The target is the ATP-binding region ATPase domain protein from Cyanophyceae.

Target sequence: MRQIFGDFREDLPEKCLMISFSPCSVPLQQRWCNNGLAADFVANYLATFFPPSEDDPKSVQRQANLKSAISYIANELLENATKFHDETSTLPIQFGTYLLQNLVILFATNCTSSSVVHKLESVIETLINSDPEELYIQHLENLAEDENSMNSGLGFLTIIQDYLAKIGWKIEPLQPDYNLVLVTTMVQITV

Starting nanobody, numbered sequentially along the chain: QLQLVESGGGLVQPGGSLRLSCEASGSISPRSIFAWYRQAPGKQRELVAWILSETRIYYADSVKGRFTISRDNAKNTVYLQMNSLRPEDTAIYYCAAVELRLIDSDAHWGKGTPVTVSS

A model of the two together, with the target as the first chain:
Amino acid sequence: MRQIFGDFREDLPEKCLMISFSPCSVPLQQRWCNNGLAADFVANYLATFFPPSEDDPKSVQRQANLKSAISYIANELLENATKFHDETSTLPIQFGTYLLQNLVILFATNCTSSSVVHKLESVIETLINSDPEELYIQHLENLAEDENSMNSGLGFLTIIQDYLAKIGWKIEPLQPDYNLVLVTTMVQITV
Amino acid sequence: QLQLVESGGGLVQPGGSLRLSCEASGSISPRSIFAWYRQAPGKQRELVAWILSETRIYYADSVKGRFTISRDNAKNTVYLQMNSLRPEDTAIYYCAAVELRLIDSDAHWGKGTPVTVSS
């Protein structure tokens, strides 16, 4: 069954930029090494739509901050999609953007298993139902007791709070028996 | 290969002050949380303070109002200014850097610097 969590938009125009990463000829780990390059390309490209103005001395810093934000968020979306992509799937990982009047939208789509999706749903539920500051504190306190403690989702909180961004997920079954699932992660940045 | 080195610890009288420093060497994500922890003899390590940015700071209740955490990005250094020190502040103080990732977080730890508040 198709599900939407968080702030996910479906009523969008044609994509501004789309990059597909086919699994066919390049090992998945080598594609991970290239994610930073793709993120930087997207950030540089999108920044051209927000040129600095001589009439606004702070516009240079705002453009640099936006470019840095896009590069960070794009890299995190690509790393996440690559990490959890089902290696047996022939479907590509897709990364795309929408450029609206007051929004930059970044998204990544990967194919994964239903068991991975159940773990993601748990992380999403925690993020939606918890105070962000309490989640940071809880993780850092857990780390005091176990230096190897892991807590998924802190990067999502950083995106929301540090970039004044909205994040959402769309989860779509692919197969009649629903063993494979498409996950789209979307970040909206107000500009 | 991130390396954290704490300094500034030592012996101080109750009511005194110390400033701890934690210098990071190597490449560090601009998205890292720096945190100070402490561990008193025979006790569990506890979170003291953390800083993500100048507007995103936390203090444990036991140190609130007495300790101040700050960050100097140019020197890649985080500080803990400890004022009005008490004997119960005696501990080994550890610096940690937590690199925030979308799915996972990586933590890097210093070796610690001892602080003794005598009396």
């Amino acid at each position: 069954m198709r599900q939407i969590f968080g702030d996910f938009r479906e009523d969008l125009p044609e994509k501004c930029l789309m990059i597909s990463f086919s699994p066919c000829s390049v090992p998945l780990q080598q594609r991970w090494c290239n994610n930073g390059l793709a993120a930087d390309f997207v950030a540089n490209y999108l920044a051209t739509f927000f040129p600095p103005s001589e009439d606004d001395p702070k516009s240079v810093q705002r453009q640099a901050n936006l470019k840095s934000a896009i590069s960070y968020i794009a890299n995190e979306l690509l790393e996440n999609a690559t990490k959890f992509h089902d290696e047996t799937s022939t479907l590509p990982i897709q990364f795309g953007t929408y450029l609206l009047q007051n929004l930059v939208i970044l998204f990544a789509t990967n194919c994964t298993s239903s068991s991975v999706v159940h773990k993601l749903e748990s992380v999403i539920e925690t993020l939606i139902n918890s105070d962000p500051e309490e989640l940071y504190i809880q993780h850092l306190e857990n780390l005091a007791e176990d230096e190897n403690s892991m807590n998924s989702g802190l990067g999502f909180l950083t995106i929301i709070q540090d970039y004044l961004a909205k994040i959402g997920w769309k989860i779509e079954p692919l197969q009649p028996d629903y063993n494979l699932v498409l996950v789209t992660t979307m970040v909206q940045i107000t500009v | 290969q991130l390396q954290l080195v704490e300094s500034g610890g030592g012996l101080v009288q109750p009511g005194g002050s110390l400033r701890l420093s934690c210098e990071a060497s190597g490449s560090i994500s601009p998205r890292s949380i720096f945190a100070w922890y402490r561990q008193a003899p025979g006790k569990q390590r506890e979170l003291v303070a953390w800083i993500l940015s100048e507007t995103r700071i936390y203090y444990a209740d036991s140190v609130k109002g007495r300790f101040t955490i700050s960050r100097d990005n140019a020197k890649n250094t985080v500080y803990l200014q400890m004022n009005s020190l008490r004997p119960e502040d005696t501990a080994i103080y550890y610096c940690a850097a937590v690199e925030l990732r979308l799915i996972d977080s990586d933590a890097h730890w210093g070796k610690g610097t001892p602080v003794t508040v005598s009396s």

All structures and binding outcomes here are computed predictions, with no measurements behind them.

The first round makes L100T in the binder's CDR3, and predicted binding is essentially unchanged. Leu100 rests against the target's Leu154. Threonine keeps that contact and adds hydrogen bonding to the target's Tyr72, while the binder's Arg31 gains a hydrogen bond to Ser68. The new polar contacts may only offset the smaller hydrophobic surface. The starting design remains the current lead.

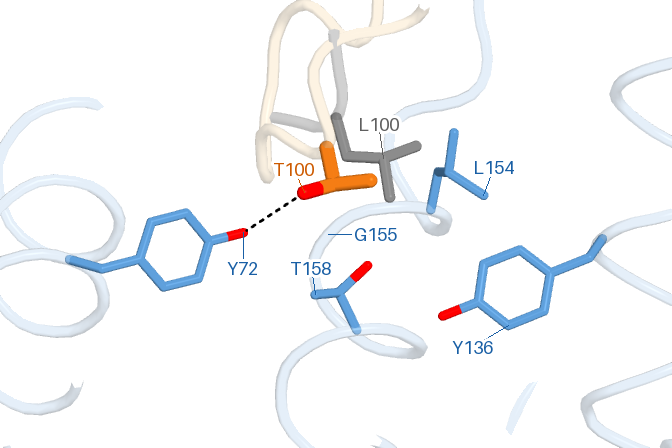
L100T, with the old side chain in gray, the new one in orange, and target residues including Tyr72 and Leu154 in blue. Here and below, any dashes link polar atoms that lie close in one sampled model; the discussion ignores those that don't recur across predictions.

With A107Y, also in CDR3, predicted affinity falls. Ala107 lies against the target's Leu143, and a tyrosine ring may be too large for that space. The variant cannot be placed reliably on the target, however, so no contacts are available to confirm this. Alanine stays.

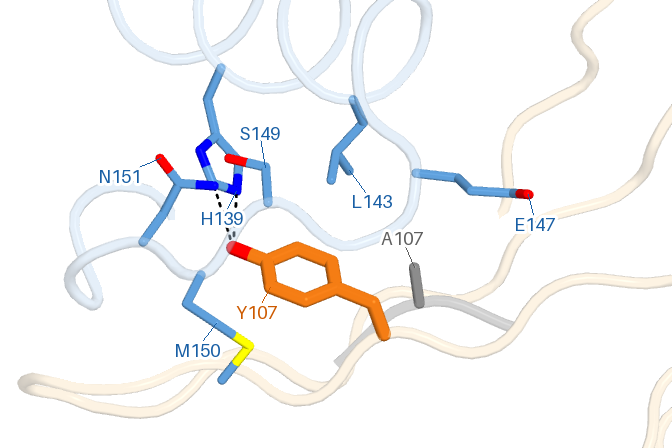
A107Y beside the target's His139, Leu143 and Met150.

The CDR2 edit Y58W leaves predicted binding about where it was. Either ring touches the target's Ile137, and the larger one finds no new partner. Elsewhere, the binder's Arg56 loses its salt bridge to Glu133 and its Val98 parts from Leu140, at no evident net cost. The edit is not kept.

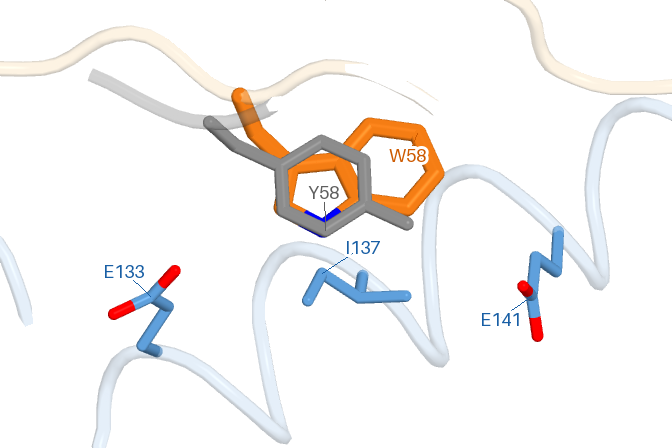
Y58W with the target's Glu133, Ile137 and Glu141.

R56S, in the same loop, is predicted to bind about as well as the current lead. Arg56 forms salt bridges with the target's Glu133 and Asp162 and a hydrogen bond with Gln161. Serine makes no lasting contact, though the binder's Leu52 now meets Tyr136. Arginine's polar interactions may be worth little more than the hydration they replace. The current lead stands.

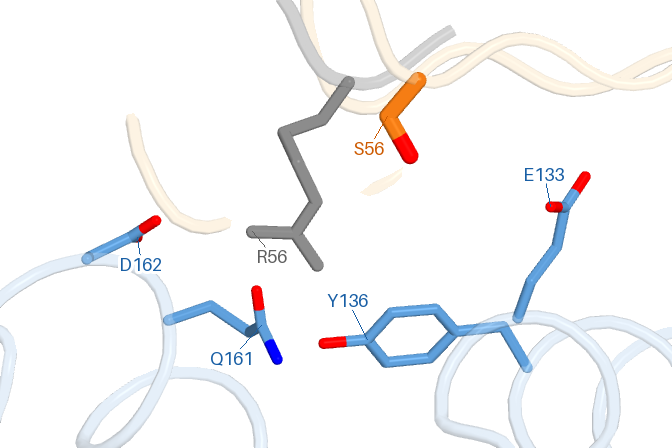
R56S near the target's Glu133, Gln161 and Asp162.

Back in CDR3, L102I makes no appreciable difference to predicted affinity. Isoleucine preserves contact with the target's Glu76, Asn80, Gly155 and Phe156, gives up Leu77, and adds a main-chain hydrogen bond with Gly153. The site appears to accept either branching pattern in a hydrophobic side chain of this size. Leucine is retained.

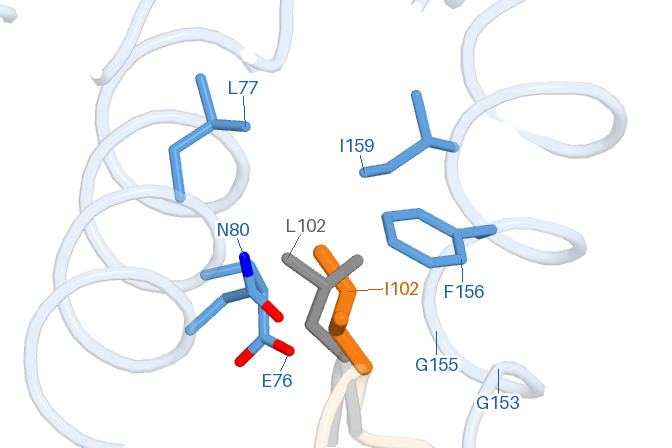
L102I among the target's Glu76, Leu77, Asn80 and Phe156.

The next round makes D104E in CDR3, and predicted binding is greatly improved. Asp104 pairs with the target's Lys83 and touches Met150. Glutamate, longer by a methylene group, keeps these partners while forming a salt bridge with Lys119 and resting against Phe84. The binder's neighbouring Ile103 also gains contact with Lys119 and Leu120. The charge is the same, so the benefit probably comes from reach, which lets the carboxylate engage the lysines together. The D104E design becomes the current lead.

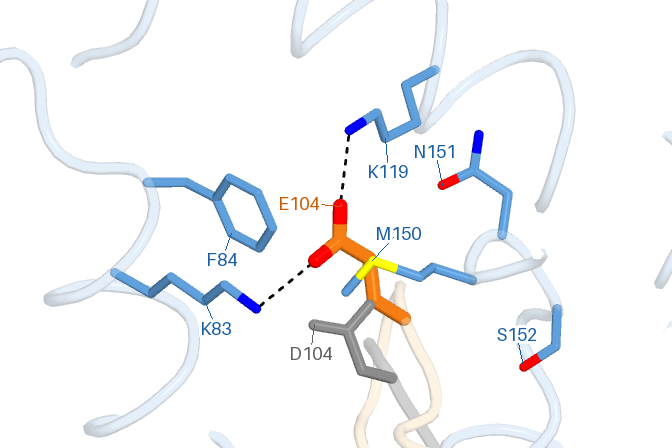
D104E with the target's Lys83, Phe84, Lys119 and Met150.

On this background, the CDR1 edit I33F reduces predicted binding. Phenylalanine meets the target's Tyr136 and Leu140, just as isoleucine does. In CDR3, however, Leu102 loses the target's Leu77, and Ile103 loses Lys119 and Leu120. The bulkier ring may shift how the nanobody sits, at a cost that new contacts elsewhere do not repay. The edit is dropped.

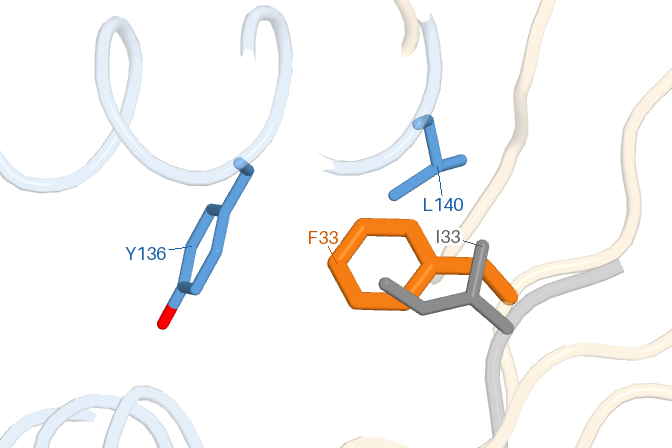
I33F against the target's Tyr136 and Leu140.

Predicted affinity falls with L52W in CDR2. Tryptophan keeps leucine's contact with the target's Tyr136 and extends to Asp162. Meanwhile the binder's Ile33 comes away from Tyr136 and Leu140, and its Arg31 no longer pairs with Asp162. The large indole seems to gain its footing by displacing CDR1, and Leu52 stays.

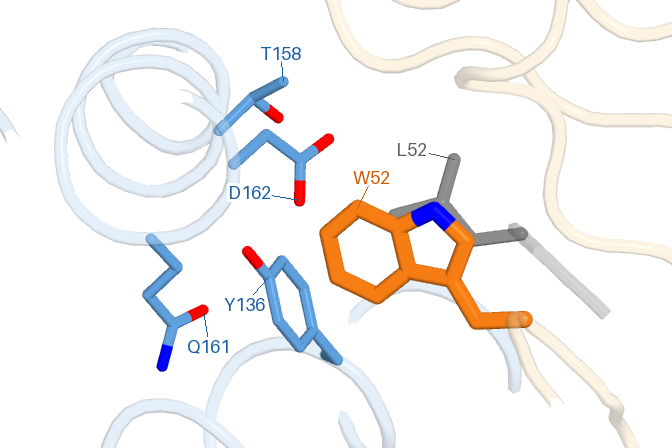
L52W near the target's Tyr136, Thr158 and Asp162.

The CDR3 variant L100M is predicted to bind far worse. Methionine still touches the target's Leu154 and also reaches Tyr136, while the binder's Arg56 loses its salt bridge to Asp162. These modest changes do not explain so large a fall, although ordering a more flexible side chain may carry a cost. The edit is discarded.

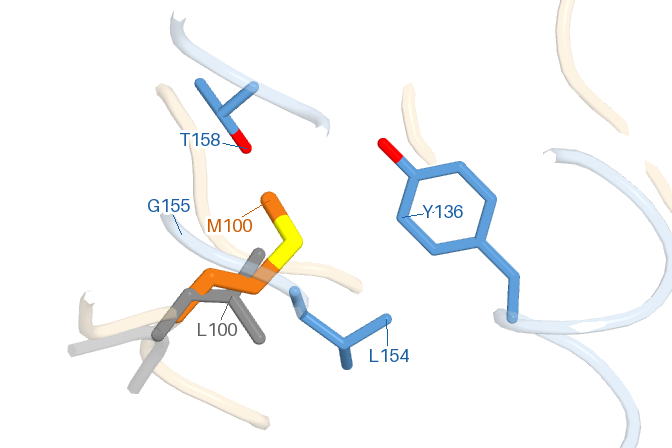
L100M beside the target's Tyr136, Leu154 and Thr158.

D106S, further along CDR3, lowers predicted affinity. Asp106 only grazes the target's Met150, and serine sits against it more fully. Yet the binder's Ile103 loses Lys119 and Leu120, and its Arg31 loses the salt bridge to Asp162. Aspartate may therefore matter indirectly, by supporting the loop's shape, and it is retained.

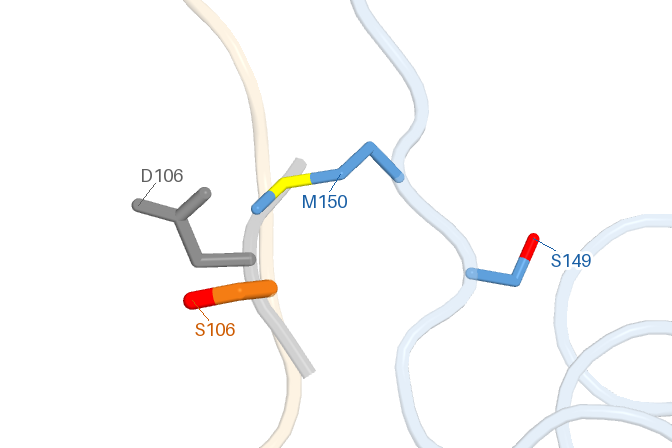
D106S with the target's Ser149 and Met150.

With I33V in CDR1, predicted binding is sharply reduced. Valine still reaches the target's Leu140 but no longer meets Tyr136. The binder also loses the contacts of Arg31 with Asp162, Leu102 with Leu77 and Ile103 with Lys119. Together with the phenylalanine result, this suggests a hydrophobic site closely matched to isoleucine's size and shape. Ile33 stays.

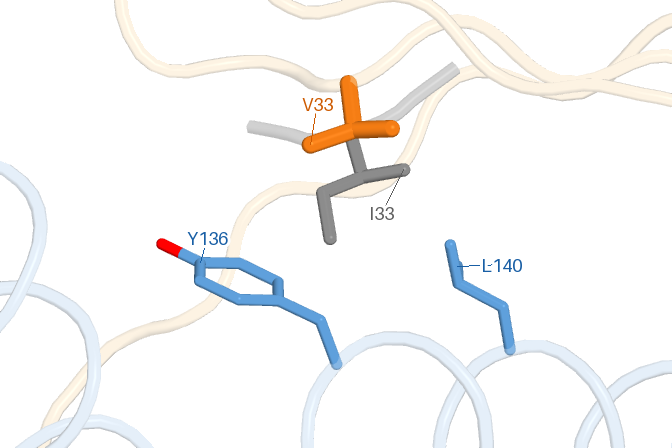
I33V against the target's Tyr136 and Leu140.

L100N in CDR3 makes predicted affinity fall steeply. Asparagine remains against the target's Leu154 and adds hydrogen bonds to Thr158 and the Gly155 backbone, while the binder's Arg31 loses its pairing with Asp162. Burying the amide may cost more than those bonds return. Polarity alone cannot be the rule, since threonine is tolerated in the starting design and methionine fares badly in this one, so shape probably matters too. The current lead keeps leucine.

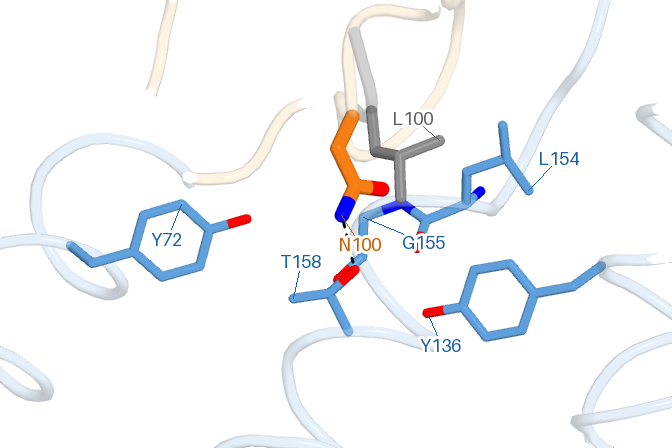
L100N among the target's Leu154, Gly155 and Thr158.

The design carrying R31L in CDR1 is predicted to bind much worse. Arg31 lies against the target's Tyr72, forms a salt bridge with Asp162 and hydrogen-bonds to Tyr163. Leucine touches these tyrosines but can make neither polar interaction, and the binder's Ile103 also loses Phe84, Lys119 and Leu120. Hydrophobic contact alone appears insufficient at position 31, and the edit is set aside.

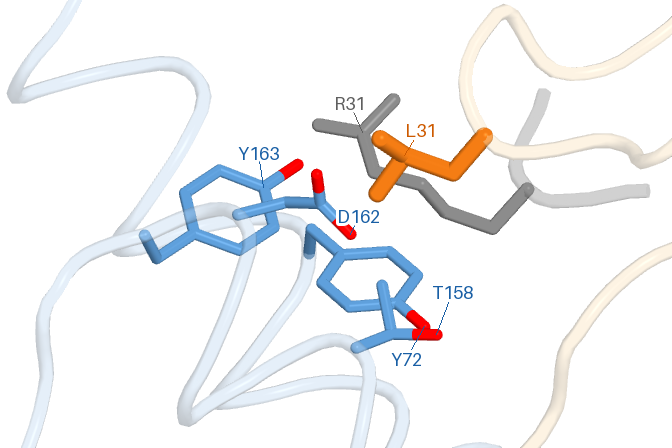
R31L with the target's Tyr72, Asp162 and Tyr163.

In CDR2, Y58E brings a large drop in predicted affinity. Tyrosine's contact with the target's Ile137 disappears, and the new carboxylate sits close to the target's Glu133. Repulsion between like charges, added to the lost packing, is the likely cause. The binder's Ile103 again parts from Lys119 and Leu120. Tyr58 is kept.

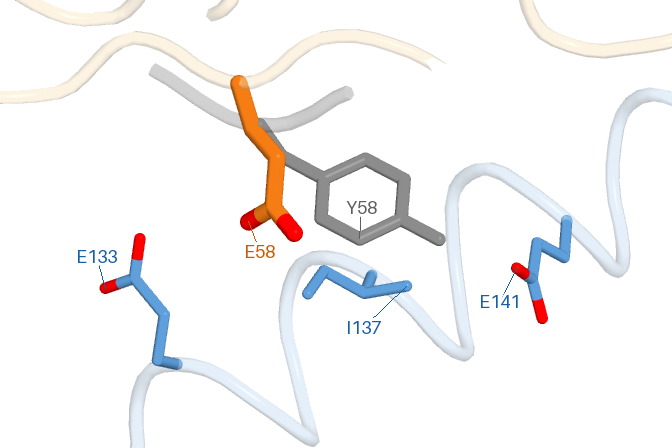
Y58E near the target's Glu133, Ile137 and Glu141.

With R101H in CDR3, predicted binding is improved. Histidine gives up arginine's salt bridge to the target's Glu76 and keeps the main-chain hydrogen bond with Gly155. The only gain is elsewhere, where the binder's Arg31 settles against Tyr163. The contacts do not readily explain the improvement, though they suggest the Glu76 salt bridge is dispensable. R101H joins D104E in the current lead.

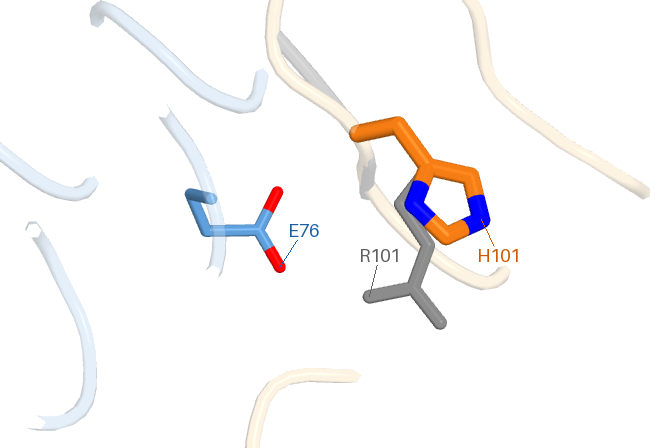
R101H beside the target's Glu76.

H101Y, at the same position, reduces predicted binding. The main-chain bond with the target's Gly155 persists, but the binder's Arg31 no longer packs against Tyr163. That packing accompanies histidine and is absent with arginine or tyrosine on this background, so the smaller side chain may allow a subtly different seating. Histidine stays.

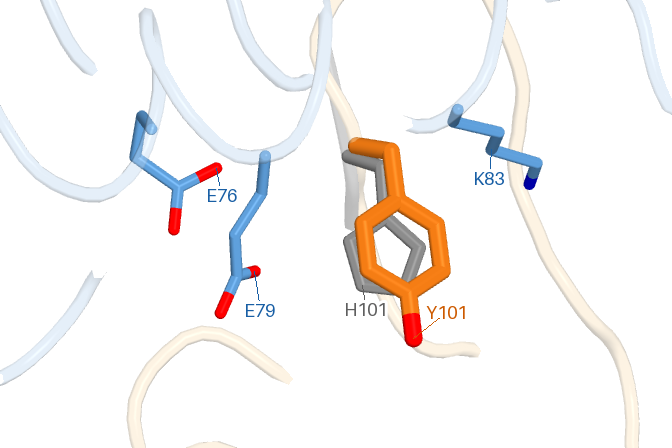
H101Y with the target's Glu76, Glu79 and Lys83.

Predicted affinity holds roughly steady with I103L in CDR3. Leucine keeps the target's Phe84, Leu120 and Phe156, exchanges Lys119 for Val123, and loses the main-chain hydrogen bonds with Ser152 and Gly153. Filling this hydrophobic pocket seems to matter more than the exact set of partners. The edit is not carried forward.

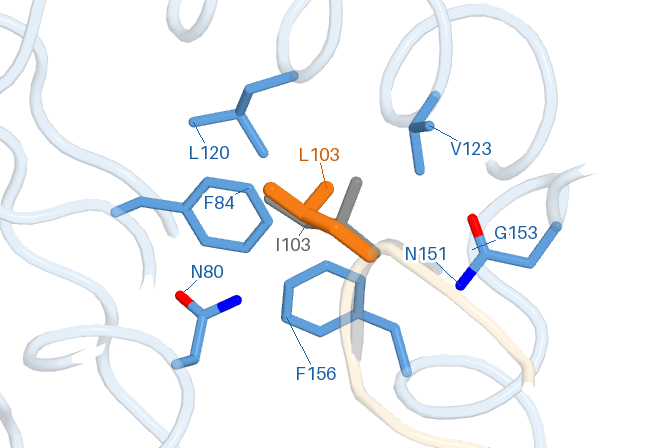
I103L among the target's Phe84, Leu120, Val123 and Phe156.

R31H in CDR1 leaves predicted binding essentially unchanged. Histidine loses the salt bridge to the target's Asp162, but stays against Tyr72 and Tyr163, keeps the hydrogen bond to Tyr163 and adds contact with Thr158. Leucine lacks that hydrogen bond and fares much worse, which suggests that it matters more than the salt bridge. The current lead keeps arginine.

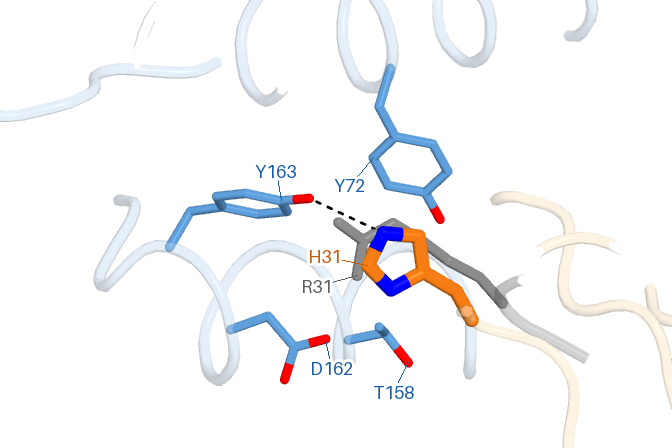
R31H with the target's Tyr72, Thr158, Asp162 and Tyr163.

The best design overall carries D104E and R101H. It is predicted to bind far better than the starting nanobody, and its interface is modelled with confidence.

Final sequence: QLQLVESGGGLVQPGGSLRLSCEASGSISPRSIFAWYRQAPGKQRELVAWILSETRIYYADSVKGRFTISRDNAKNTVYLQMNSLRPEDTAIYYCAAVELHLIESDAHWGKGTPVTVSS

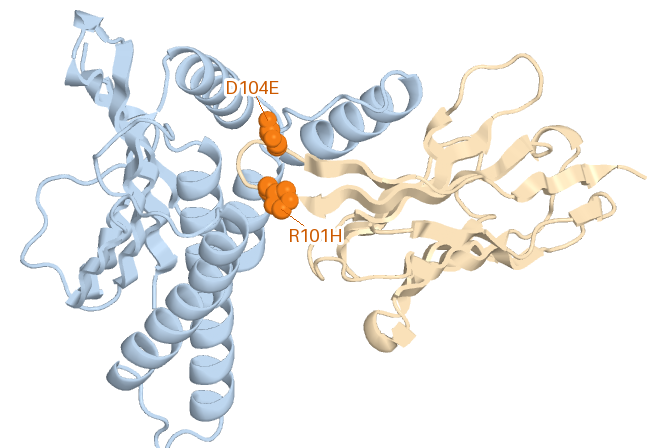
The final complex, with the target in pale blue, the binder in pale orange, and the side chains from D104E and R101H as orange spheres.

The predictions favor a binder whose CDR3 combines hydrophobic packing with an acid of sufficient reach. Leucine or isoleucine suits positions 102 and 103, around the target's Phe156, and glutamate at 104 spans the target's Lys83 and Lys119. Histidine is the best of the residues tried at 101, where the steady contact is through the backbone. Leucine suits position 100, against the target's Leu154, while the binder's Asp106 and Ala107 are each preferred to the replacement tried.

Outside CDR3, the predictions favor isoleucine at 33 against the target's Tyr136 and Leu140, a patch also covered by the binder's Tyr37, Leu47, Trp50 and Leu52. They favor an aromatic ring at 58 over the target's Ile137, and arginine or histidine at 31, able to lie against Tyr72 and hydrogen-bond to Tyr163. The changes to avoid are large rings at 33, 52 or 107, a shorter side chain at 33, methionine or asparagine at 100, a purely hydrophobic residue at 31, and an acid at 58 beside the target's Glu133. Salt bridges differ in worth: those from binder positions 31, 56 and 101 can each be given up without reducing predicted binding, whereas the longer acid at 104 brings the largest predicted gain.